# Tuning a minibinder against a Massilia DUF2147 protein

The target was a DUF2147 domain-containing protein from unclassified Massilia.

Target sequence: MKVLSSLLFLLISLMSHATVRAGEQIITLQGGVKIQAIEKAFVSKQHQIKGCAEKSQNCEIDGTVVVAPMGIPQTQLLRLAVQIGEKKYDLDTTGMFDPQIAENGFVKQFGGFCYDLNNCAFRGVFGEAGGLYAAQWVIRNGKTWRTVLTDDMDTAQFFRANLTPPQYD

Starting binder: MIFKINDEKFLEKLEKILSLAPDDIREDIREAYDEFKDDEDAEVDVELFKFKYKGKWIYDLLLIFEKTSDGETISKVLYYLFEAKD

Here is the predicted structure of the unmutated complex.
């Protein structure tokens, strides 16, 4: 009967609004550089948590200082992977919690480019108001480095407006 | 570009960087260099360039220091954006 179908759609809609904030976003940057970001639910009982009451500069999780802490996190940035041609890299995501990866909007949070398969630069802005933070990475001669991880608001706003780092000549 | 820590070309670049950098950045760079300078096999990857943003010239500085001590790789990465005073 047709009435049963309407009720089922309502139940599905309600369940989707209650989903845990976790997921995968894949974007392609200029030059065919593919980025995979994975945000995962944070299970606090499985971690050593120290000093994470609200807005604390001394918040540590498993010995790692948390950037822009807003209490015990709900999610973590599990993976940030780069693929260019046949090269694959994992960017350092340690200390990056509640990244708030936007569904279908991650291109507004993350940008960058590669000069070649072994040399790249990337920027990201994560979190929301009160817990906003910025990060930057380079790939130099096939090695990855996280060059910035900061909750400095001027830096975060600058990165948000300039997600693609400047290029050398 | 990667240099050995005591390469004269790097030391010349370092002197220029220290002359351009604000006081707090200069001290950070000196501390990092001092941590690595006594290991003759230590390396540093350095890039310095200048770009224009909102009518001001900005330096973009990257320094990556790396050494091996007792089979363990030790690295320190420094990155700064600071206004050029030309």
């Amino acid at each position: 009967m047709k009435v049963l179908s309407s009720l089922l759609f309502l139940l599905i809609s309600l369940m989707s609004h209650a989903t845990v904030r976790a997921g995968e976003q894949i974007i392609t940057l200029q030059g065919g550089v593919k980025i995979q970001a994975i945000e995962k639910a944070f299970v606090s009982k499985q971690h050593q948590i120290k000093g994470c009451a609200e807005k604390s500069q001394n918040c540590e999780i498993d010995g790692t200082v948390v950037v822009a802490p807003m209490g015990i996190p709900q999610t973590q940035l599990l993976r940030l992977a780069v693929q260019i041609g046949e090269k694959k890299y994992d960017l350092d995501t340690t200390g990056m919690f509640d990244p708030q990866i936007a569904e279908n909007g991650f291109v507004k949070q993350f940008g960058g480019f590669c000069y070649d398969l072994n040399n790249c630069a990337f920027r990201g802005v994560f979190g929301e108001a009160g817990g906003l933070y910025a990060a930057q990475w380079v790939i130099r001669n096939g090695k990855t480095w996280r060059t910035v991880l900061t909750d400095d608001m001027d830096t975060a706003q600058f990165f948000r407006a300039n997600l693609t780092p400047p290029q050398y000549d | 570009m990667i240099f050995k820590i005591n390469d004269e070309k790097f030391l010349e670049k370092l002197e220029k960087i220290l002359s351009l950098a604000p006081d707090d950045i200069r001290e950070d760079i000196r501390e990092a260099y001092d941590e690595f300078k006594d290991d003759e096999d230590a390396e540093v990857d350095v890039e310095l360039f200048k770009f224009k943003y909102k009518g001001k010239w900005i330096y973009d500085l990257l320094l990556i220091f790396e050494k091996t001590s007792d089979g363990e790789t030790i690295s320190k990465v420094l990155y700064y954006l600071f206004e050029a005073k030309d």

All structures and binding outcomes here were predicted by computation, not observed in experiments.

## 1. D60Y + L81Y

Consider D60Y + L81Y. Relative to the starting binder, the first incumbent, predicted affinity was sharply lowered. Binder D60 on strand 3 had grazed target R123 and P166, and L81 on strand 4 had rested against target F158. The mutant could not be placed reliably, so contacts could not explain the loss or single out either tyrosine.

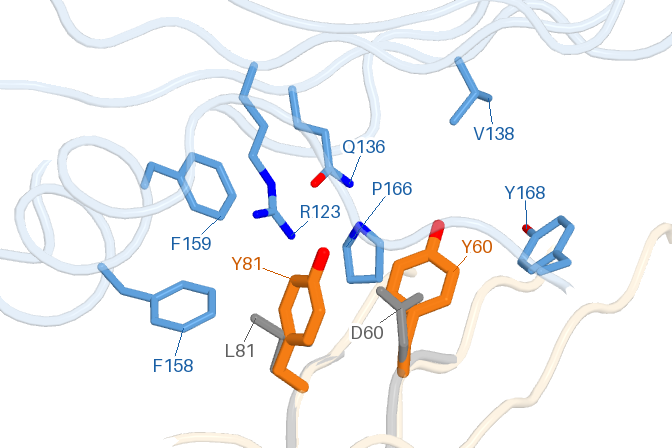
D60Y + L81Y laid onto the earlier pose near target R123, F158 and P166, with old side chains gray, new ones orange and target residues blue. Only one of the repeated predictions is pictured each time, with dashes for its possible hydrogen bonds; the text counts only contacts that most of the models share.

## 2. L62V

L62V appeared to impair modelled binding severely. This strand 3 position traded target V138 for Y168, while binder Y79 left target Q136 and T147 for F159. Valine may have been too short to preserve the surrounding fit.

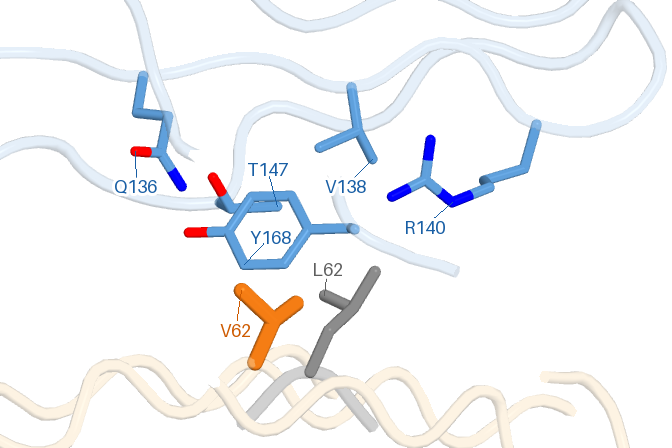
L62V with target V138, T147 and Y168.

## 3. E47L

Introduced into strand 2, E47L gave a predicted affinity that was roughly conserved, and it was not kept. Leucine still lay against target R140 and Y168 but could not form glutamate's salt bridge to R140, suggesting that this bridge was dispensable.

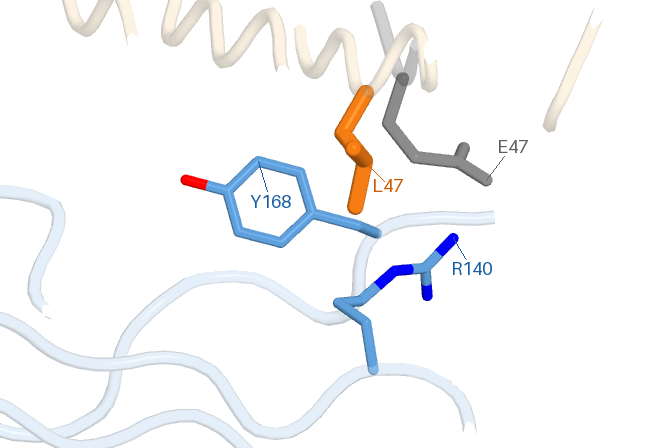
E47L with target R140 and Y168.

## 4. L62V + E66R

The computed outcome of L62V + E66R was a large loss of binding. The binder adopted a different pose, with V62 off target V138 and only brushing Q136. Farther along strand 3, E66 had paired with target K143, whereas arginine found no stable partner. Charge repulsion was plausible, but L62V alone had already been very costly.

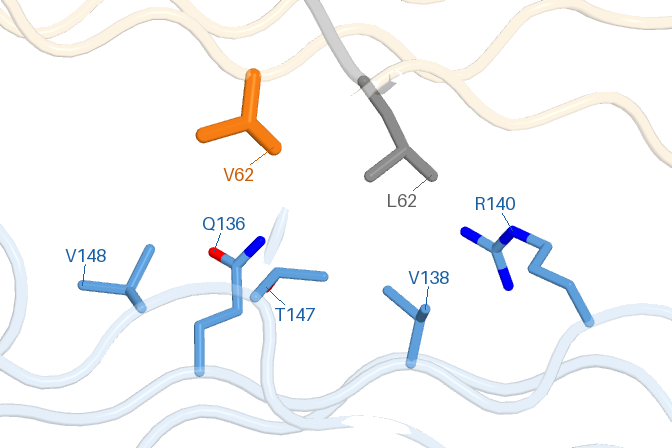
L62V in the double mutant, with target Q136, V138 and T147.

## 5. E47D

Per the model, E47D probably enhanced recognition of the target, and this mutant became the incumbent. Aspartate retained the contacts with target R140 and Y168, salt bridge included, and added a hydrogen bond to the backbone of D169. Binder L62 also took over target T147 from binder Y79, which gained target F159. These adjustments apparently outweighed having two negative charges close together.

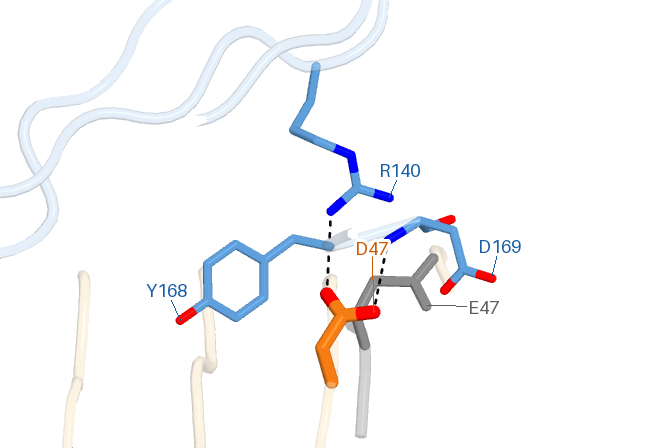
E47D with target R140, Y168 and D169.

## 6. D45T

Consider D45T. Against the incumbent, predicted affinity was lowered. Threonine on strand 2 still touched target R140 but lost the salt bridge, and binder D47 lost its hydrogen bond to target D169. New packing elsewhere did not seem to replace the charge pair.

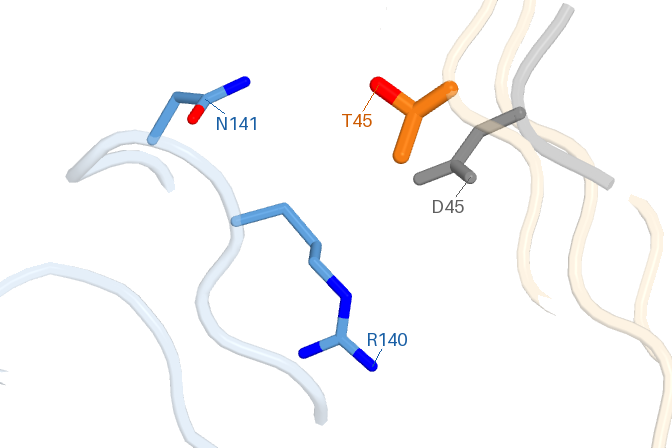
D45T with target R140 and N141.

## 7. V77Q

V77Q appeared to weaken modelled binding greatly. Valine on strand 4 had sat against target W145 and T147, and glutamine kept only W145. A compact, β-branched hydrophobe probably suited both the strand and this patch better than a flexible polar side chain.

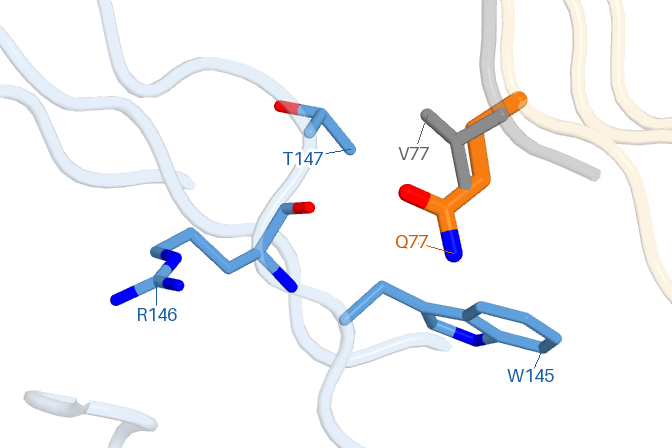
V77Q with target W145, R146 and T147.

## 8. L81F

Placed in the binder, L81F gave a predicted affinity that was compromised. Phenylalanine kept leucine's contacts with target T155 and F158 and also reached D154. The contacts left the loss unexplained, although a rigid ring beside an acidic residue may have fitted poorly.

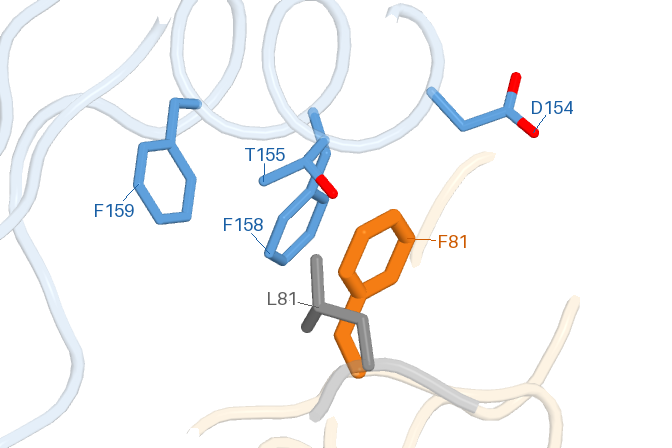
L81F with target D154, T155 and F158.

## 9. A21V + F51V

The predicted outcome of A21V + F51V was improved engagement, and both changes were carried forward. Binder loop position 21 had no lasting target contact before or after. On strand 2, F51 had none in the incumbent either, whereas V51 met target F158, as did binder I58. The smaller residue may have let the sheet settle around F158, but neither change was tested alone.

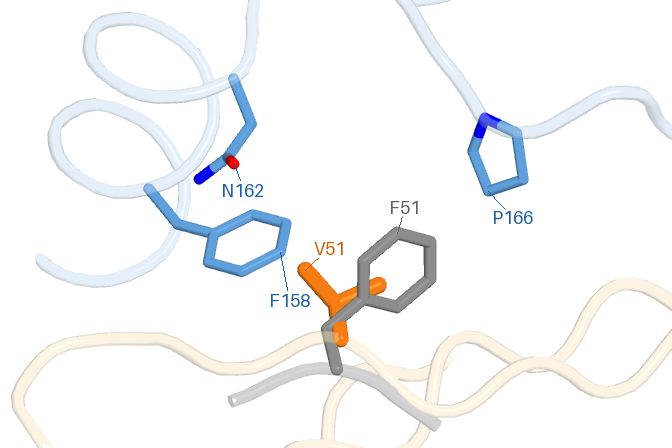
F51V with target F158, N162 and P166.

## 10. Y53F + Y79W

Per the model, Y53F + Y79W probably left recognition intact, and the incumbent stayed. Binder position 53 on strand 2 contacted target F158 and A161 with or without its hydroxyl. On strand 4, W79 lost tyrosine's hydrogen bond to target R123, kept V148 and F159, and added T155. Gains and losses may have cancelled.

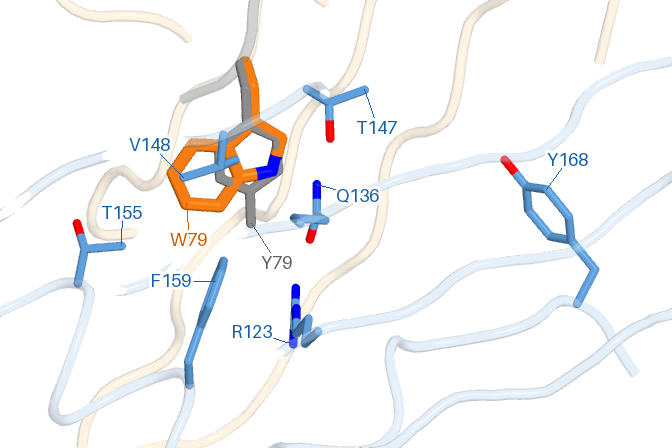
Y79W with target R123, V148, T155 and F159.

## 11. D47H

Consider D47H. Predicted affinity was raised, making this mutant the incumbent. Histidine lay against target Y168 and D169, giving up the salt bridge to R140 and the backbone hydrogen bond to D169. Relief of repulsion from D169 may have contributed, while binder D45 still supplied a counter-charge for R140.

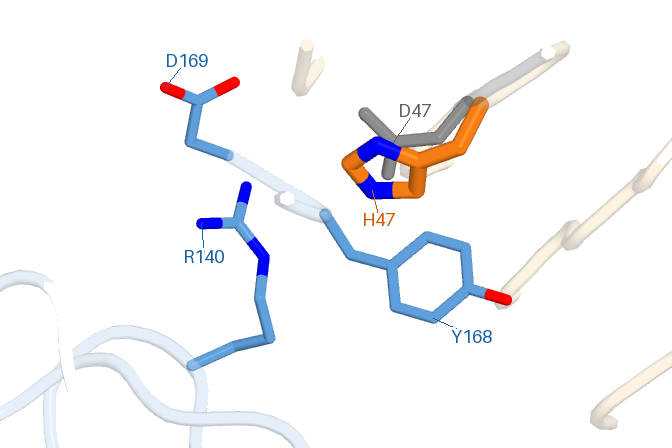
D47H with target R140, Y168 and D169.

## 12. M1A + I2V

M1A + I2V appeared to have no real effect on modelled binding and was not adopted. On strand 1, A1 made a backbone-to-backbone hydrogen bond with target D169, which methionine had only skimmed. Binder position 2 remained in marginal contact with target R140. Both side chains seemed peripheral.

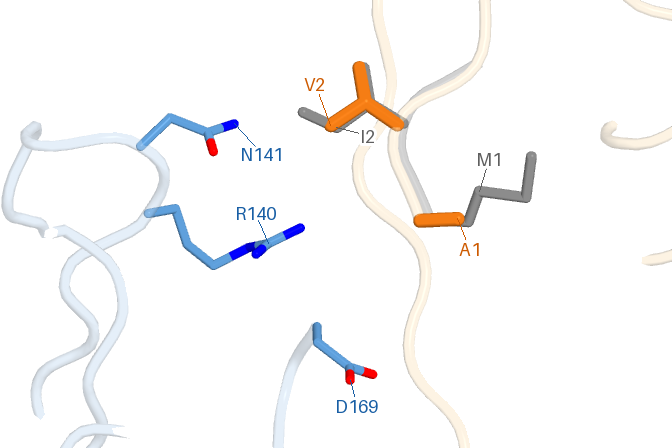
M1A + I2V with target R140, N141 and D169.

## 13. V51W

Introduced into the incumbent, V51W gave a reduced predicted affinity. Tryptophan kept target F158 and reached N162, P165 and P166, but binder D60 lost its contact with P166. The large ring may have gained its contacts at a neighbour's expense.

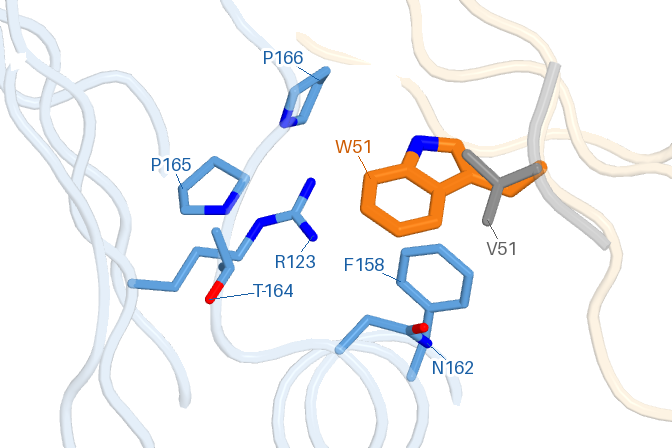
V51W with target F158, N162, P165 and P166.

## 14. D60L + S75V

The computed outcome of D60L + S75V was a heavy loss of engagement. In the incumbent, D60 formed a salt bridge with target R123, hydrogen-bonded to Y168 and touched P166, while binder S75 on strand 4 met target W145. No trustworthy pose emerged for the mutant. Leucine could not supply those polar interactions, a plausible cause, though S75V may also have mattered.

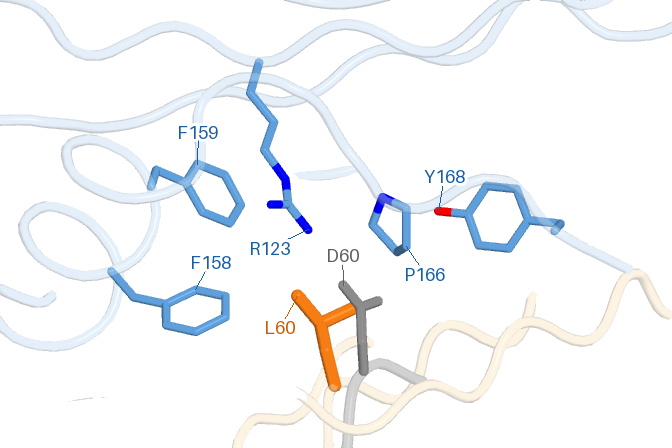
D60L with target R123, P166 and Y168.

## 15. I64W + E66R

Per the model, I64W + E66R probably impaired recognition severely. Both original strand 3 residues had leaned on target W145, and E66 had paired with target K143. The mutant's placement was too uncertain to read contacts from, so crowding by tryptophan and repulsion between arginine and K143 remained guesses.

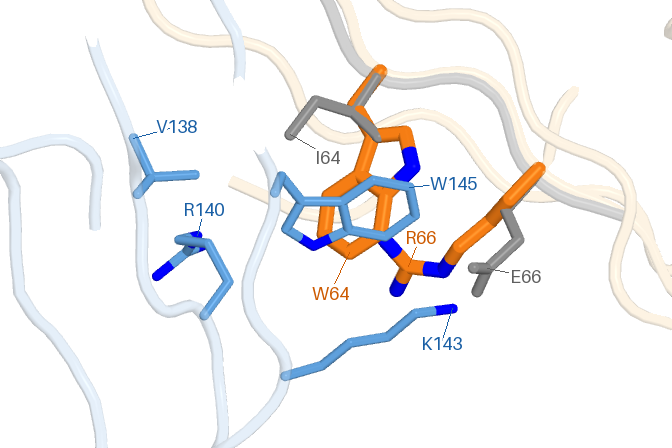
I64W + E66R laid onto the earlier pose near target V138, K143 and W145.

## 16. H47E

Consider H47E. Predicted affinity was neither clearly raised nor lowered, so histidine stayed. Glutamate restored the salt bridge to target R140 and kept Y168 but not D169, while binder D60 and L62 lost touch with target Y168. The tie was surprising after the gains from E47D and D47H. The background now included A21V + F51V, but the contacts did not resolve the discrepancy.

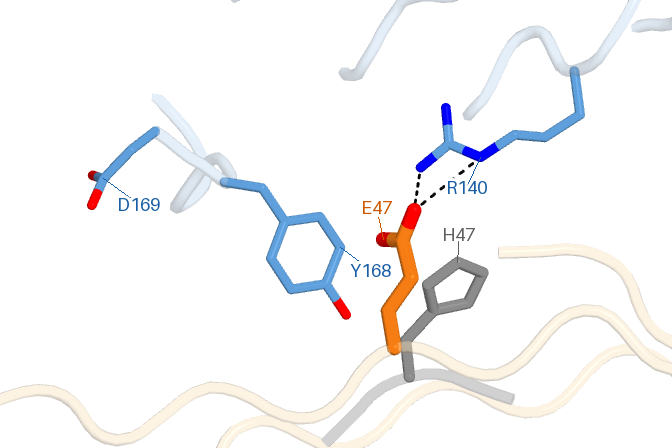
H47E with target R140, Y168 and D169.

## 17. D45S + F49W

D45S + F49W appeared to impair modelled binding badly. Serine lost the salt bridge to target R140. Also on strand 2, F49 had covered target P166, Q167 and Y168, whereas tryptophan held only P166. The first loss echoed D45T, but either change could have contributed.

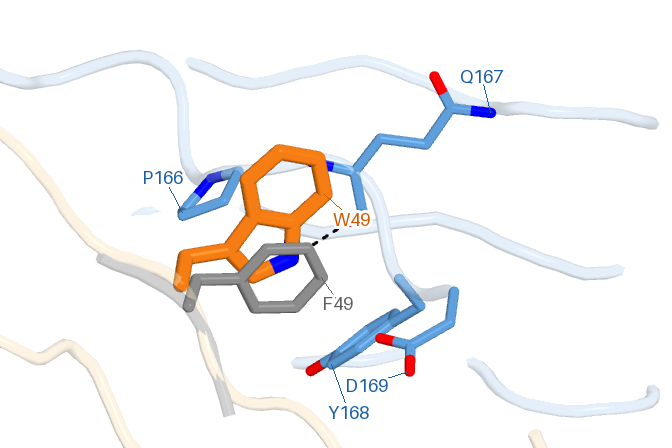
F49W with target P166, Q167 and Y168.

## 18. D60T

Introduced alone, D60T gave a predicted affinity that was severely compromised. Threonine scarcely reached target R123 and P166, losing both the R123 salt bridge and the hydrogen bond to target Y168. New hydrogen bonds from binder Y53 to the target backbone at Q157 and F158 did not compensate. Together with the double mutants at position 60, this pointed to a need for the carboxylate.

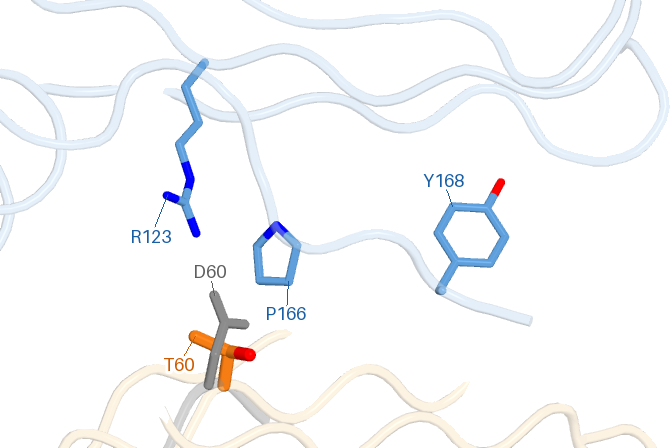
D60T with target R123, P166 and Y168.

## The resulting design and what the predictions favored

The best design was mutant 11, carrying A21V + E47H + F51V relative to the start, and it was predicted to bind far better than the starting binder.

Final binder: MIFKINDEKFLEKLEKILSLVPDDIREDIREAYDEFKDDEDAEVDVHLFKVKYKGKWIYDLLLIFEKTSDGETISKVLYYLFEAKD

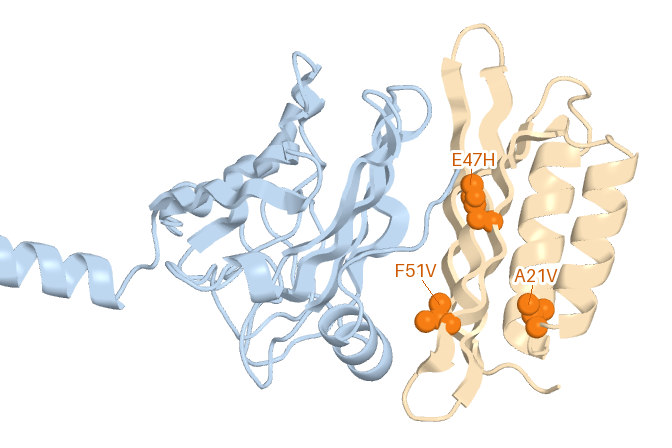
The final complex, with the target pale blue, the binder pale orange and side chains that differ from the start as orange spheres.

The predictions favored a sheet face on strands 2 to 4 that offered acidic residues to the target's basic ones. Single changes supported binder D60 opposite target R123 and binder D45 opposite target R140. Binder E66 opposite target K143 fitted the pattern but was never changed alone. Binder position 47 was more tolerant and needed no salt bridge, with histidine and glutamate about level in the final background.

For packing, the predictions favored leucine at binder positions 62 and 81, valine at 77 against target W145 and T147, and a small hydrophobe at 51 against target F158. Binder F49 along target P166 to Y168, binder I64 on target W145, and aromatics at binder positions 53 and 79 also carried the interface, though these were probed only in double mutants.

The changes to avoid, by these predictions, were removing the charge at binder positions 45 or 60, shortening L62, putting a long polar residue at 77, and adding bulk at 51 or 81, where touching more of the target came with weaker predicted binding.